# Substitutions in a minibinder against a Bacteroidota phosphoesterase

A phenylalanine on a loop of the target, a Bacteroidota phosphoesterase, sits cradled among the leucines and aromatic rings of a 93-residue minibinder. Every structure and binding outcome described here is computed, not measured.

Target sequence: MKKIGILSDTHGFIDEKIVNFFSECNEIWHAGDIGDTSIFNKFNNKIIRAVNGNIDGTIIKLKFPEFVFFECENHKILIIHIAIQFGKYNKYTEKLIQKYSPSILVCGHSHILKVYYDKKNNFLFINPGATGKQGFHVVRTALRMNIDKDKISDLEIIELPKH

Starting binder: MDFSKEPIKITRNMKKLKEFAKEFPKIAKAAKKAVKELGTDLTLEDLKKMWKKYGVTDKDLEKFKKKAVKEFNLDPDMSASELVYRFIDQLFQ

The predicted pose of the binder on its target:
Amino acid sequence: MKKIGILSDTHGFIDEKIVNFFSECNEIWHAGDIGDTSIFNKFNNKIIRAVNGNIDGTIIKLKFPEFVFFECENHKILIIHIAIQFGKYNKYTEKLIQKYSPSILVCGHSHILKVYYDKKNNFLFINPGATGKQGFHVVRTALRMNIDKDKISDLEIIELPKH
Amino acid sequence: MDFSKEPIKITRNMKKLKEFAKEFPKIAKAAKKAVKELGTDLTLEDLKKMWKKYGVTDKDLEKFKKKAVKEFNLDPDMSASELVYRFIDQLFQ
């Protein structure tokens, strides 16, 4: 069983409430717009799976790729920062979905927390929303869940004020 | 739980965006048309061309920016058209 913390769009900001929310997590998945790698300092004992986003500078783009694909238990994970544009998967993401056949897709960028099962593509779609203070969101969010073989359980959302 | 077998849908922050959009009906109308015509290929430059077609003035855009910056604590140096472009992308999620 793996305990997973999922966040995105930190834009260089993280606080102790998020650190504590992820305290039992084995892995941290970050869907981009990291802002500053210092946001990972409190997670040094955990596996970090992260991608760069559109606001990330050269240093972050050298450390983290545009997408990652990996296995966790019996699930195949694709993380990409910009997956949806104007309500549809962009062409790049469609190619990655076809190539890798993920069972979980994680993205960010929209700052909209959204979790649902994509029946057409047969994966769980996850956008954890924005954990940072910048953007059109009014509530900062992140989520955690457990993966045990095929079973996904104990999905929990933390909601924090933007201010 | 097995999300592949259950009708799960959870969302956050969408209601506030929809409420904010109601205050700017010219911009919302132009945006809906642009998204319908161009979909994922919609660019900021395409959206700027739509302003003239739907009577969206510089005053309309600056009013949007002023209120959005205050309500969402946004970067005041970002252009009004760029802010609207990002807002529309989020609204259609």

That phenylalanine is target Phe136, surrounded by binder Leu17, Phe72, Leu74, Leu83, Phe87 and Gln90. On another loop, target Phe86 meets binder helices 2 and 5, while the binder's N-terminal loop lies against target Leu113 and Val115. Each round modifies the incumbent, the best design so far, so substitutions always refer to the binder.

## Round 1: p.Ile88Arg

In helix 5, p.Ile88Arg is predicted to be strongly deleterious. The isoleucine rests on target Phe86, whereas arginine only grazes target Asn54, and binder Arg12 and Asn13 lose hydrogen bonds to the target backbone. A charged side chain probably makes a poor replacement in this hydrophobic cluster. The starting design stays.

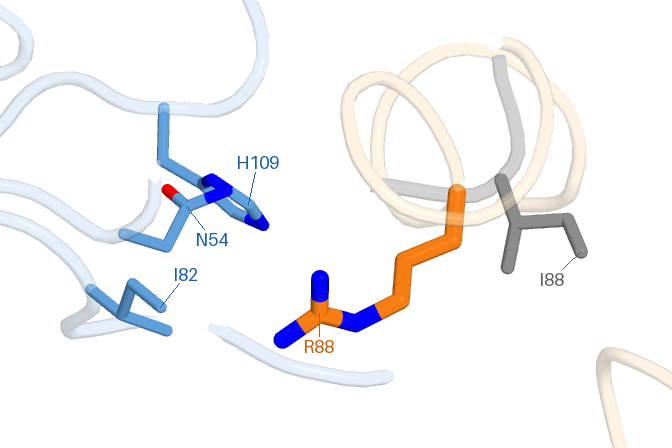
Binder p.Ile88Arg with the old binder overlaid on the new pose: old side chain gray, new orange, and target Asn54, Ile82 and His109 blue. Here and below, any dashes link polar atoms that lie close in one sampled model; the description keeps to bonds found in a majority of the models.

## Round 2: p.Val35Phe

Predicted affinity hardly changes with p.Val35Phe in helix 2, and the incumbent stands. Either side chain contacts target Phe86, so a ring apparently fits without offering an advantage. Elsewhere, binder Ile10 and Arg12 lose their backbone hydrogen bonds to target Val115 and Leu113.

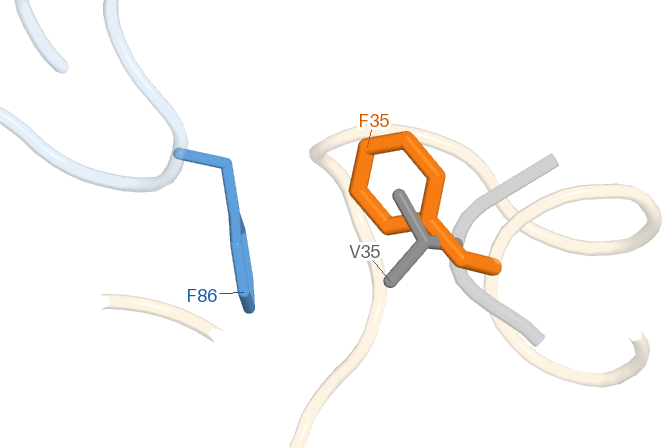
Overlay of binder p.Val35Phe beside target Phe86.

## Round 3: p.Phe87Ile

The helix 5 substitution p.Phe87Ile gives a poorer predicted binder and is dropped. Isoleucine still touches target Phe136, but its branched shape may cover that ring less well than phenylalanine does. The same backbone bonds disappear as in the neutral round 2, making them a doubtful explanation.

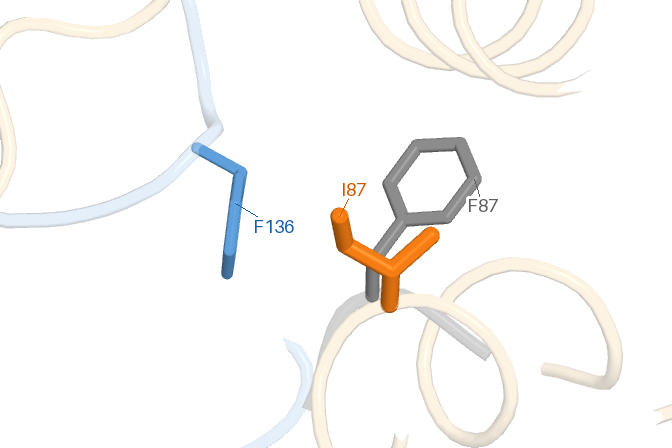
Binder p.Phe87Ile next to target Phe136.

## Round 4: p.Phe3Asn, p.Lys9Leu and p.Asp89Asn

Together, p.Phe3Asn, p.Lys9Leu and p.Asp89Asn decrease predicted affinity, and none is kept. In the binder's N-terminal loop, Asn3 gives up phenylalanine's packing against target Leu124 and Ile152, while Leu9 settles against target Lys114. In helix 5, Asn89 preserves the hydrogen bond to the backbone of target Phe86. Lost hydrophobic contact is a plausible cause, but the effects cannot be separated.

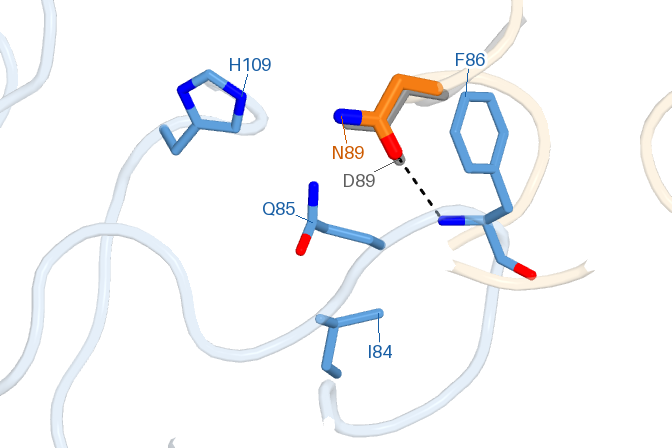
Binder p.Asp89Asn with target Ile84, Gln85, Phe86 and His109.

## Round 5: p.Asn13Asp

In helix 1, p.Asn13Asp is predicted to be neutral and is not adopted. Asparagine touches target His137 and hydrogen-bonds to the backbone of target Val138 and Val139. Aspartate, which lacks the amide donor, holds no lasting contact. The contacts do not explain why this costs so little.

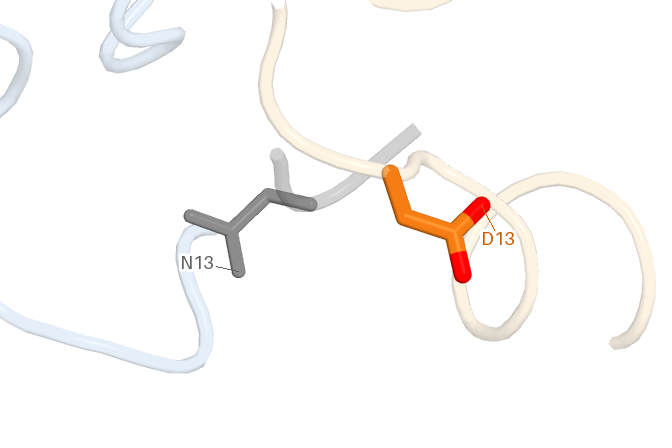
Overlay of binder p.Asn13Asp, with no target residue near enough to draw.

## Round 6: p.Arg12Leu

Next door, p.Arg12Leu is predicted to be tolerated, leaving the incumbent in place. Leucine forfeits arginine's salt bridge to target Glu159, along with the packing and backbone bond at target Leu113. These interactions seem dispensable, perhaps because an exposed salt bridge competes with water.

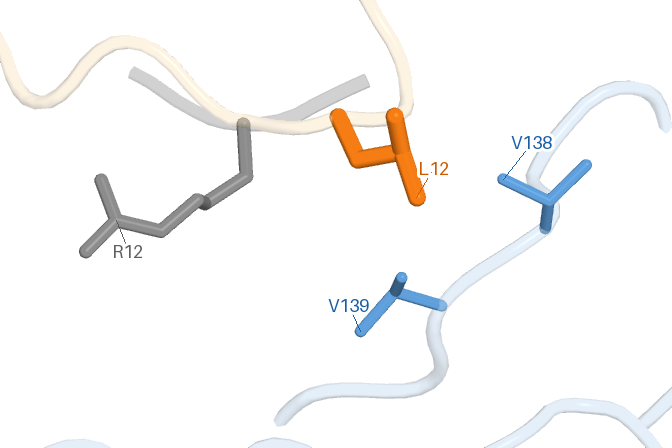
Overlay of binder p.Arg12Leu near target Val138 and Val139.

## Round 7: p.Val35Trp

Predicted affinity decreases with p.Val35Trp, so valine stays. Tryptophan also lies against target Phe86, and the backbone bonds lost match those in round 2. Since phenylalanine is tolerated here, the larger indole may exceed the available room.

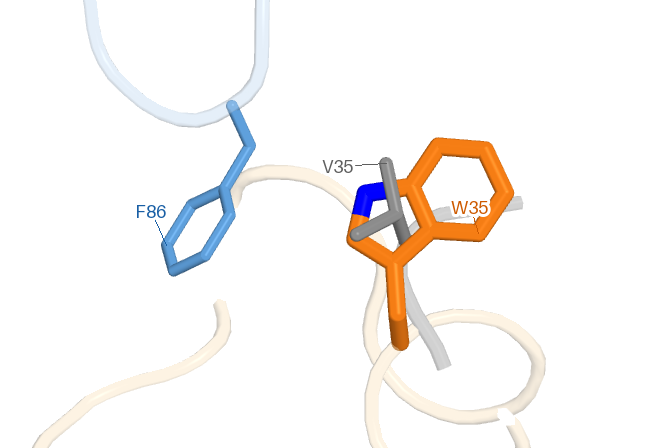
Binder p.Val35Trp beside target Phe86.

## Round 8: p.Ile10Asn

In the N-terminal loop, p.Ile10Asn is predicted to be beneficial and yields a new incumbent. Isoleucine contacts target Leu113 and Ile157 and pairs its backbone with target Val115. Asparagine pairs with Leu113 instead and hydrogen-bonds to target Glu159, while binder Ile8 takes over the Val115 pairing. The loop thus shifts register, possibly because an amide suits the neighbourhood of that carboxylate better than a hydrocarbon does.

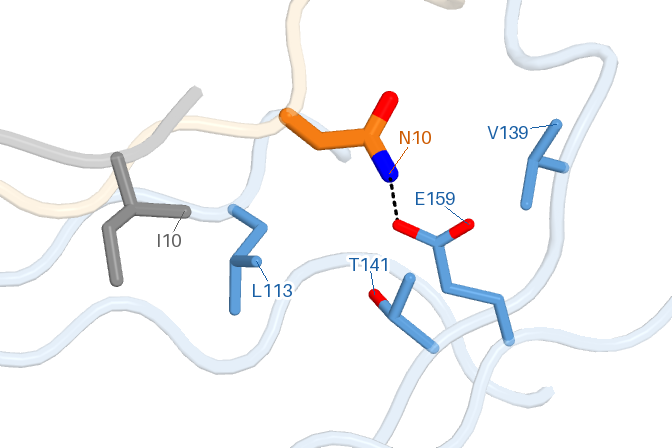
Overlay of binder p.Ile10Asn among target Leu113, Val139, Thr141 and Glu159.

## Round 9: p.Phe87Ile

With Asn10 now in the binder, p.Phe87Ile is again predicted to be damaging and is discarded. Contact with target Phe136 persists, although binder Asn13 and Met14 disengage from target Val139 and Ile112. The same outcome on both backgrounds suggests that position 87 prefers a ring.

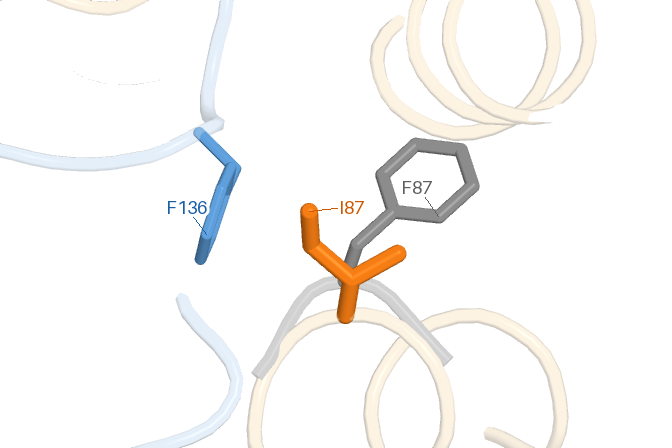
Binder p.Phe87Ile and target Phe136.

## Round 10: p.Leu83Met

The helix 5 substitution p.Leu83Met leaves predicted affinity about level, and the incumbent remains. Leucine sits against target Phe136, while methionine merely brushes it. This part of the cradle probably contributes little.

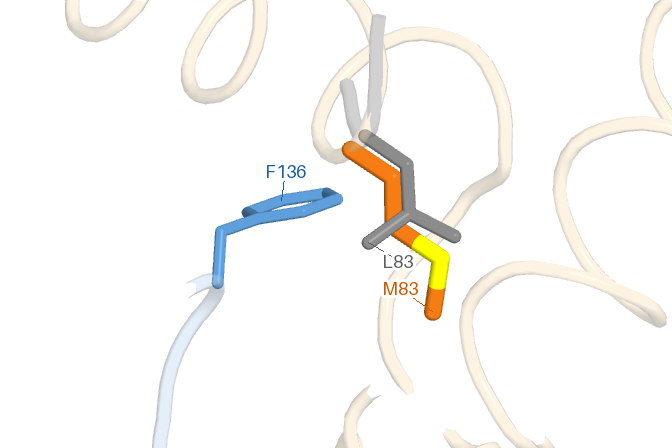
Binder p.Leu83Met near target Phe136.

## Round 11: p.Ile8Phe, p.Leu17Val and p.Phe87Tyr

Combining p.Ile8Phe, p.Leu17Val and p.Phe87Tyr makes a much poorer predicted binder, which is set aside. Binder Phe8 keeps the pairing with target Val115 and adds contact with target Leu113 and Ile157. However, the shorter Val17 in helix 1 scarcely reaches target Phe136, and binder Tyr87 still meets that ring but carries a polar hydroxyl. A disturbed cradle could be responsible, though no substitution is tested alone.

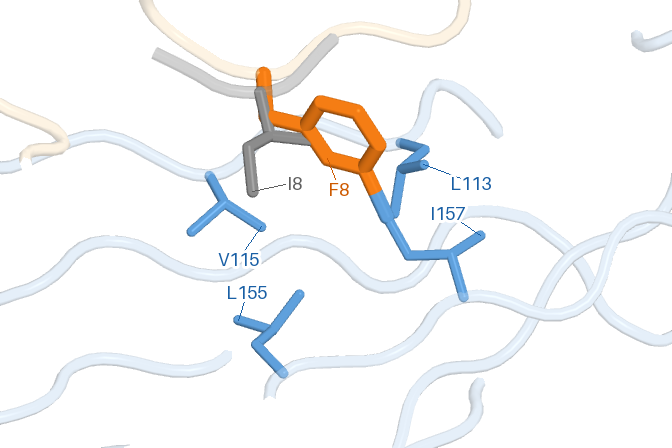
Binder p.Ile8Phe with target Leu113, Val115, Leu155 and Ile157.

## Round 12: p.Gln90Ala

Predicted affinity increases with p.Gln90Ala in helix 5, which is carried forward. Glutamine contacts target Ser110 and Phe136 and hydrogen-bonds to the Ser110 backbone; alanine only skims target Ser110 and Ile112. The contacts alone do not explain the gain. Perhaps confining a flexible, polar side chain costs more than its hydrogen bond repays.

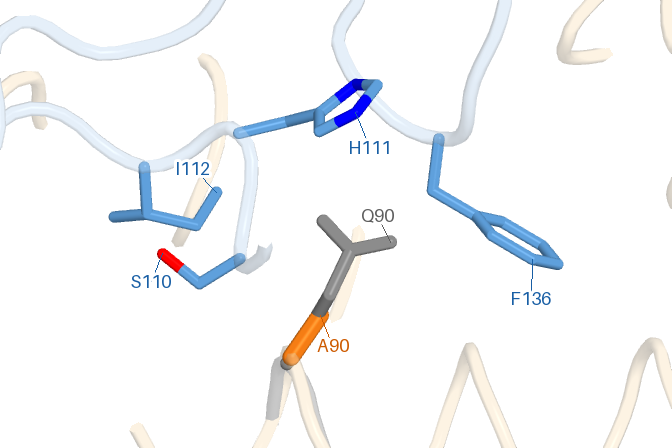
Binder p.Gln90Ala with target Ser110, His111, Ile112 and Phe136.

## Round 13: p.Glu6Ser, p.Lys16Ala and p.Leu83Ala

The set p.Glu6Ser, p.Lys16Ala and p.Leu83Ala is predicted to be advantageous and joins the incumbent. Binder Ser6 comes within slight reach of target Val115, binder Ala16 retains lysine's contact with target Val138, and binder Ala83 largely withdraws from target Phe136.

Elsewhere, binder Phe72 gains a backbone bond with target Gly135 and packing against target His137, and binder Asn73 bonds to the backbone of target Lys133. Smaller side chains may let this target loop settle closer, but the credit belongs to the set.

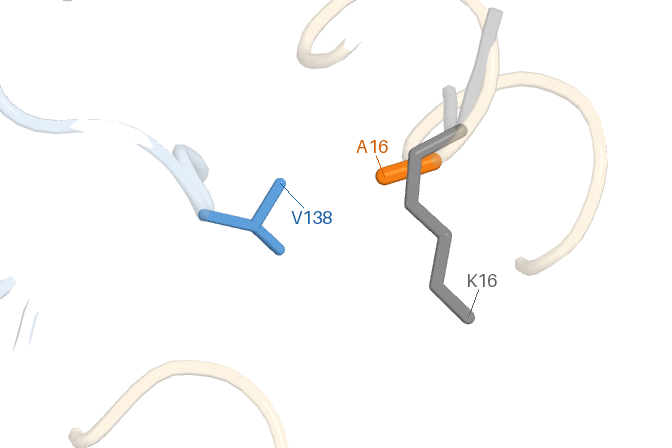
Binder p.Lys16Ala beside target Val138.

## Round 14: p.Leu17Met

In helix 1, p.Leu17Met is predicted to be deleterious, so leucine is retained. Methionine also meets target Phe136, but binder Phe72 loses target His137 and binder Arg86 loses Phe136. Leucine's branched shape may support the surrounding packing better than a flexible chain.

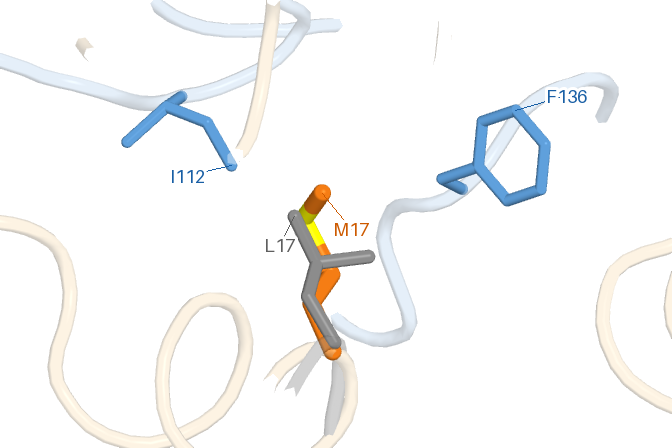
Binder p.Leu17Met with target Ile112 and Phe136.

## Round 15: p.Thr11Ser

With p.Thr11Ser, predicted affinity is essentially unchanged and the incumbent holds. Neither residue at this helix 1 position engages the target consistently, which may be why removing a methyl group matters little.

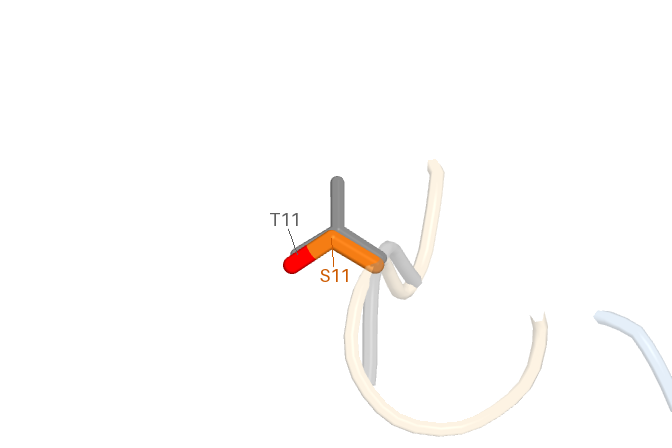
Binder p.Thr11Ser, with no target residue close enough to show.

## Round 16: p.Asp2Lys, p.Phe72Met and p.Asp89Gly

Jointly, p.Asp2Lys, p.Phe72Met and p.Asp89Gly are predicted to be damaging and are not kept. Binder position 2 has no stable target contact either way. In helix 4, Met72 preserves most of phenylalanine's contacts but loses target His137. Binder Gly89 surrenders aspartate's hydrogen bonds to target His109 and the Phe86 backbone, and glycine may also loosen helix 5. Either of the helical changes could contribute.

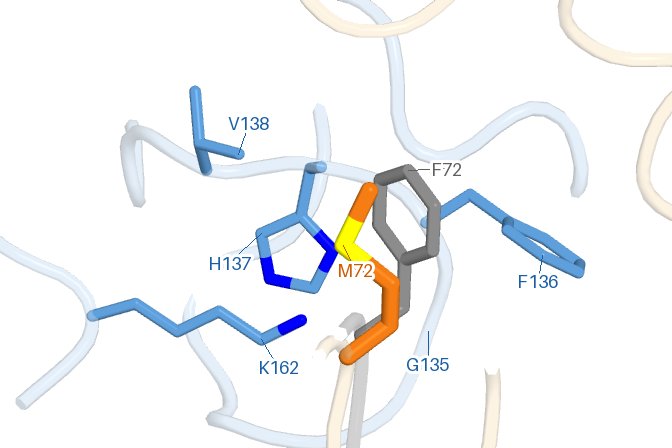
Binder p.Phe72Met with target Gly135, Phe136, His137, Val138 and Lys162.

## Round 17: p.Asn13Phe, p.Thr40Ser and p.Asn73Ser

With p.Asn13Phe, p.Thr40Ser and p.Asn73Ser, predicted affinity decreases sharply, and the incumbent stays. Binder Phe13 trades hydrogen bonds to the target backbone for packing against target His111, Ile112 and Phe136, still touching His137. In the binder's loops, Ser40 only grazes target Lys88 and Ser73 loses the bond to target Lys133. Because p.Asn13Asp sheds the same position 13 bonds without predicted harm, the ring's bulk or the accompanying substitutions are likelier causes.

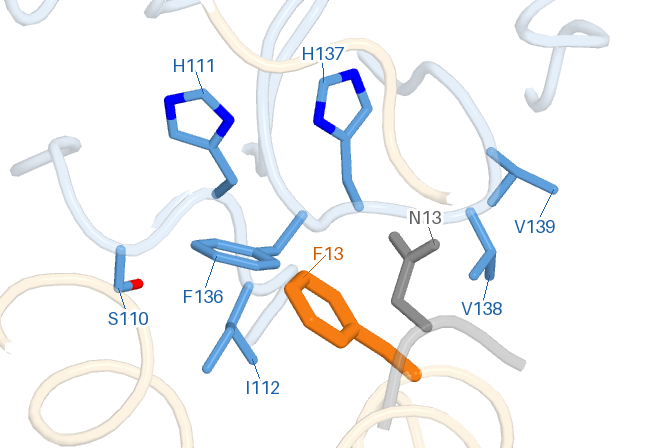
Binder p.Asn13Phe amid target residues including His111, Ile112, Phe136 and His137.

## The resulting design

The best design comes from round 13 and carries p.Glu6Ser, p.Ile10Asn, p.Lys16Ala, p.Leu83Ala and p.Gln90Ala. It is a far better predicted binder than the start, and its interface is modelled with confidence.

Final binder: MDFSKSPIKNTRNMKALKEFAKEFPKIAKAAKKAVKELGTDLTLEDLKKMWKKYGVTDKDLEKFKKKAVKEFNLDPDMSASEAVYRFIDALFQ

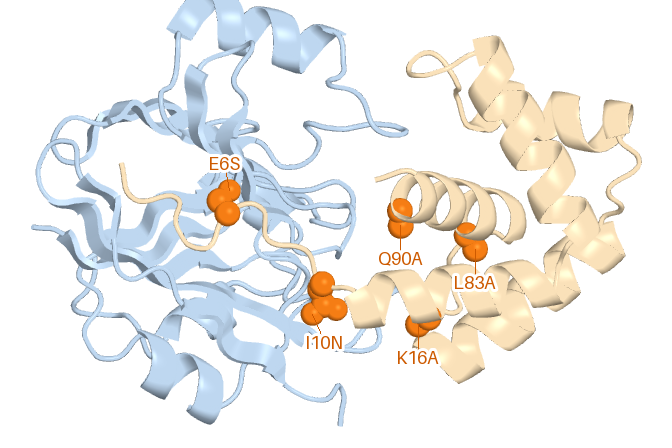
The final complex, with the target pale blue, the binder pale orange and side chains that differ from the start as orange spheres.

## What this target wants from a binder

The predictions favor closely fitted hydrophobic surfaces around target Phe136 and Phe86. At Phe136, that means binder Phe87, where isoleucine does worse, and Leu17, where methionine does. At Phe86, it means binder Ile88 and valine or phenylalanine at position 35. Binder Phe72 and Asp89 also look worth preserving, although they are only altered in combinations.

Along target Leu113 to Val115, the predictions favor backbone pairing through binder positions 8 and 10, with Asn10 reaching target Glu159. They also favor alanine at binder position 90 and, as a set, small residues at 6, 16 and 83.

The changes to avoid in the binder, by these predictions, are arginine at 88, tryptophan at 35 and, less certainly, glycine at 89 or a bulky ring at 13.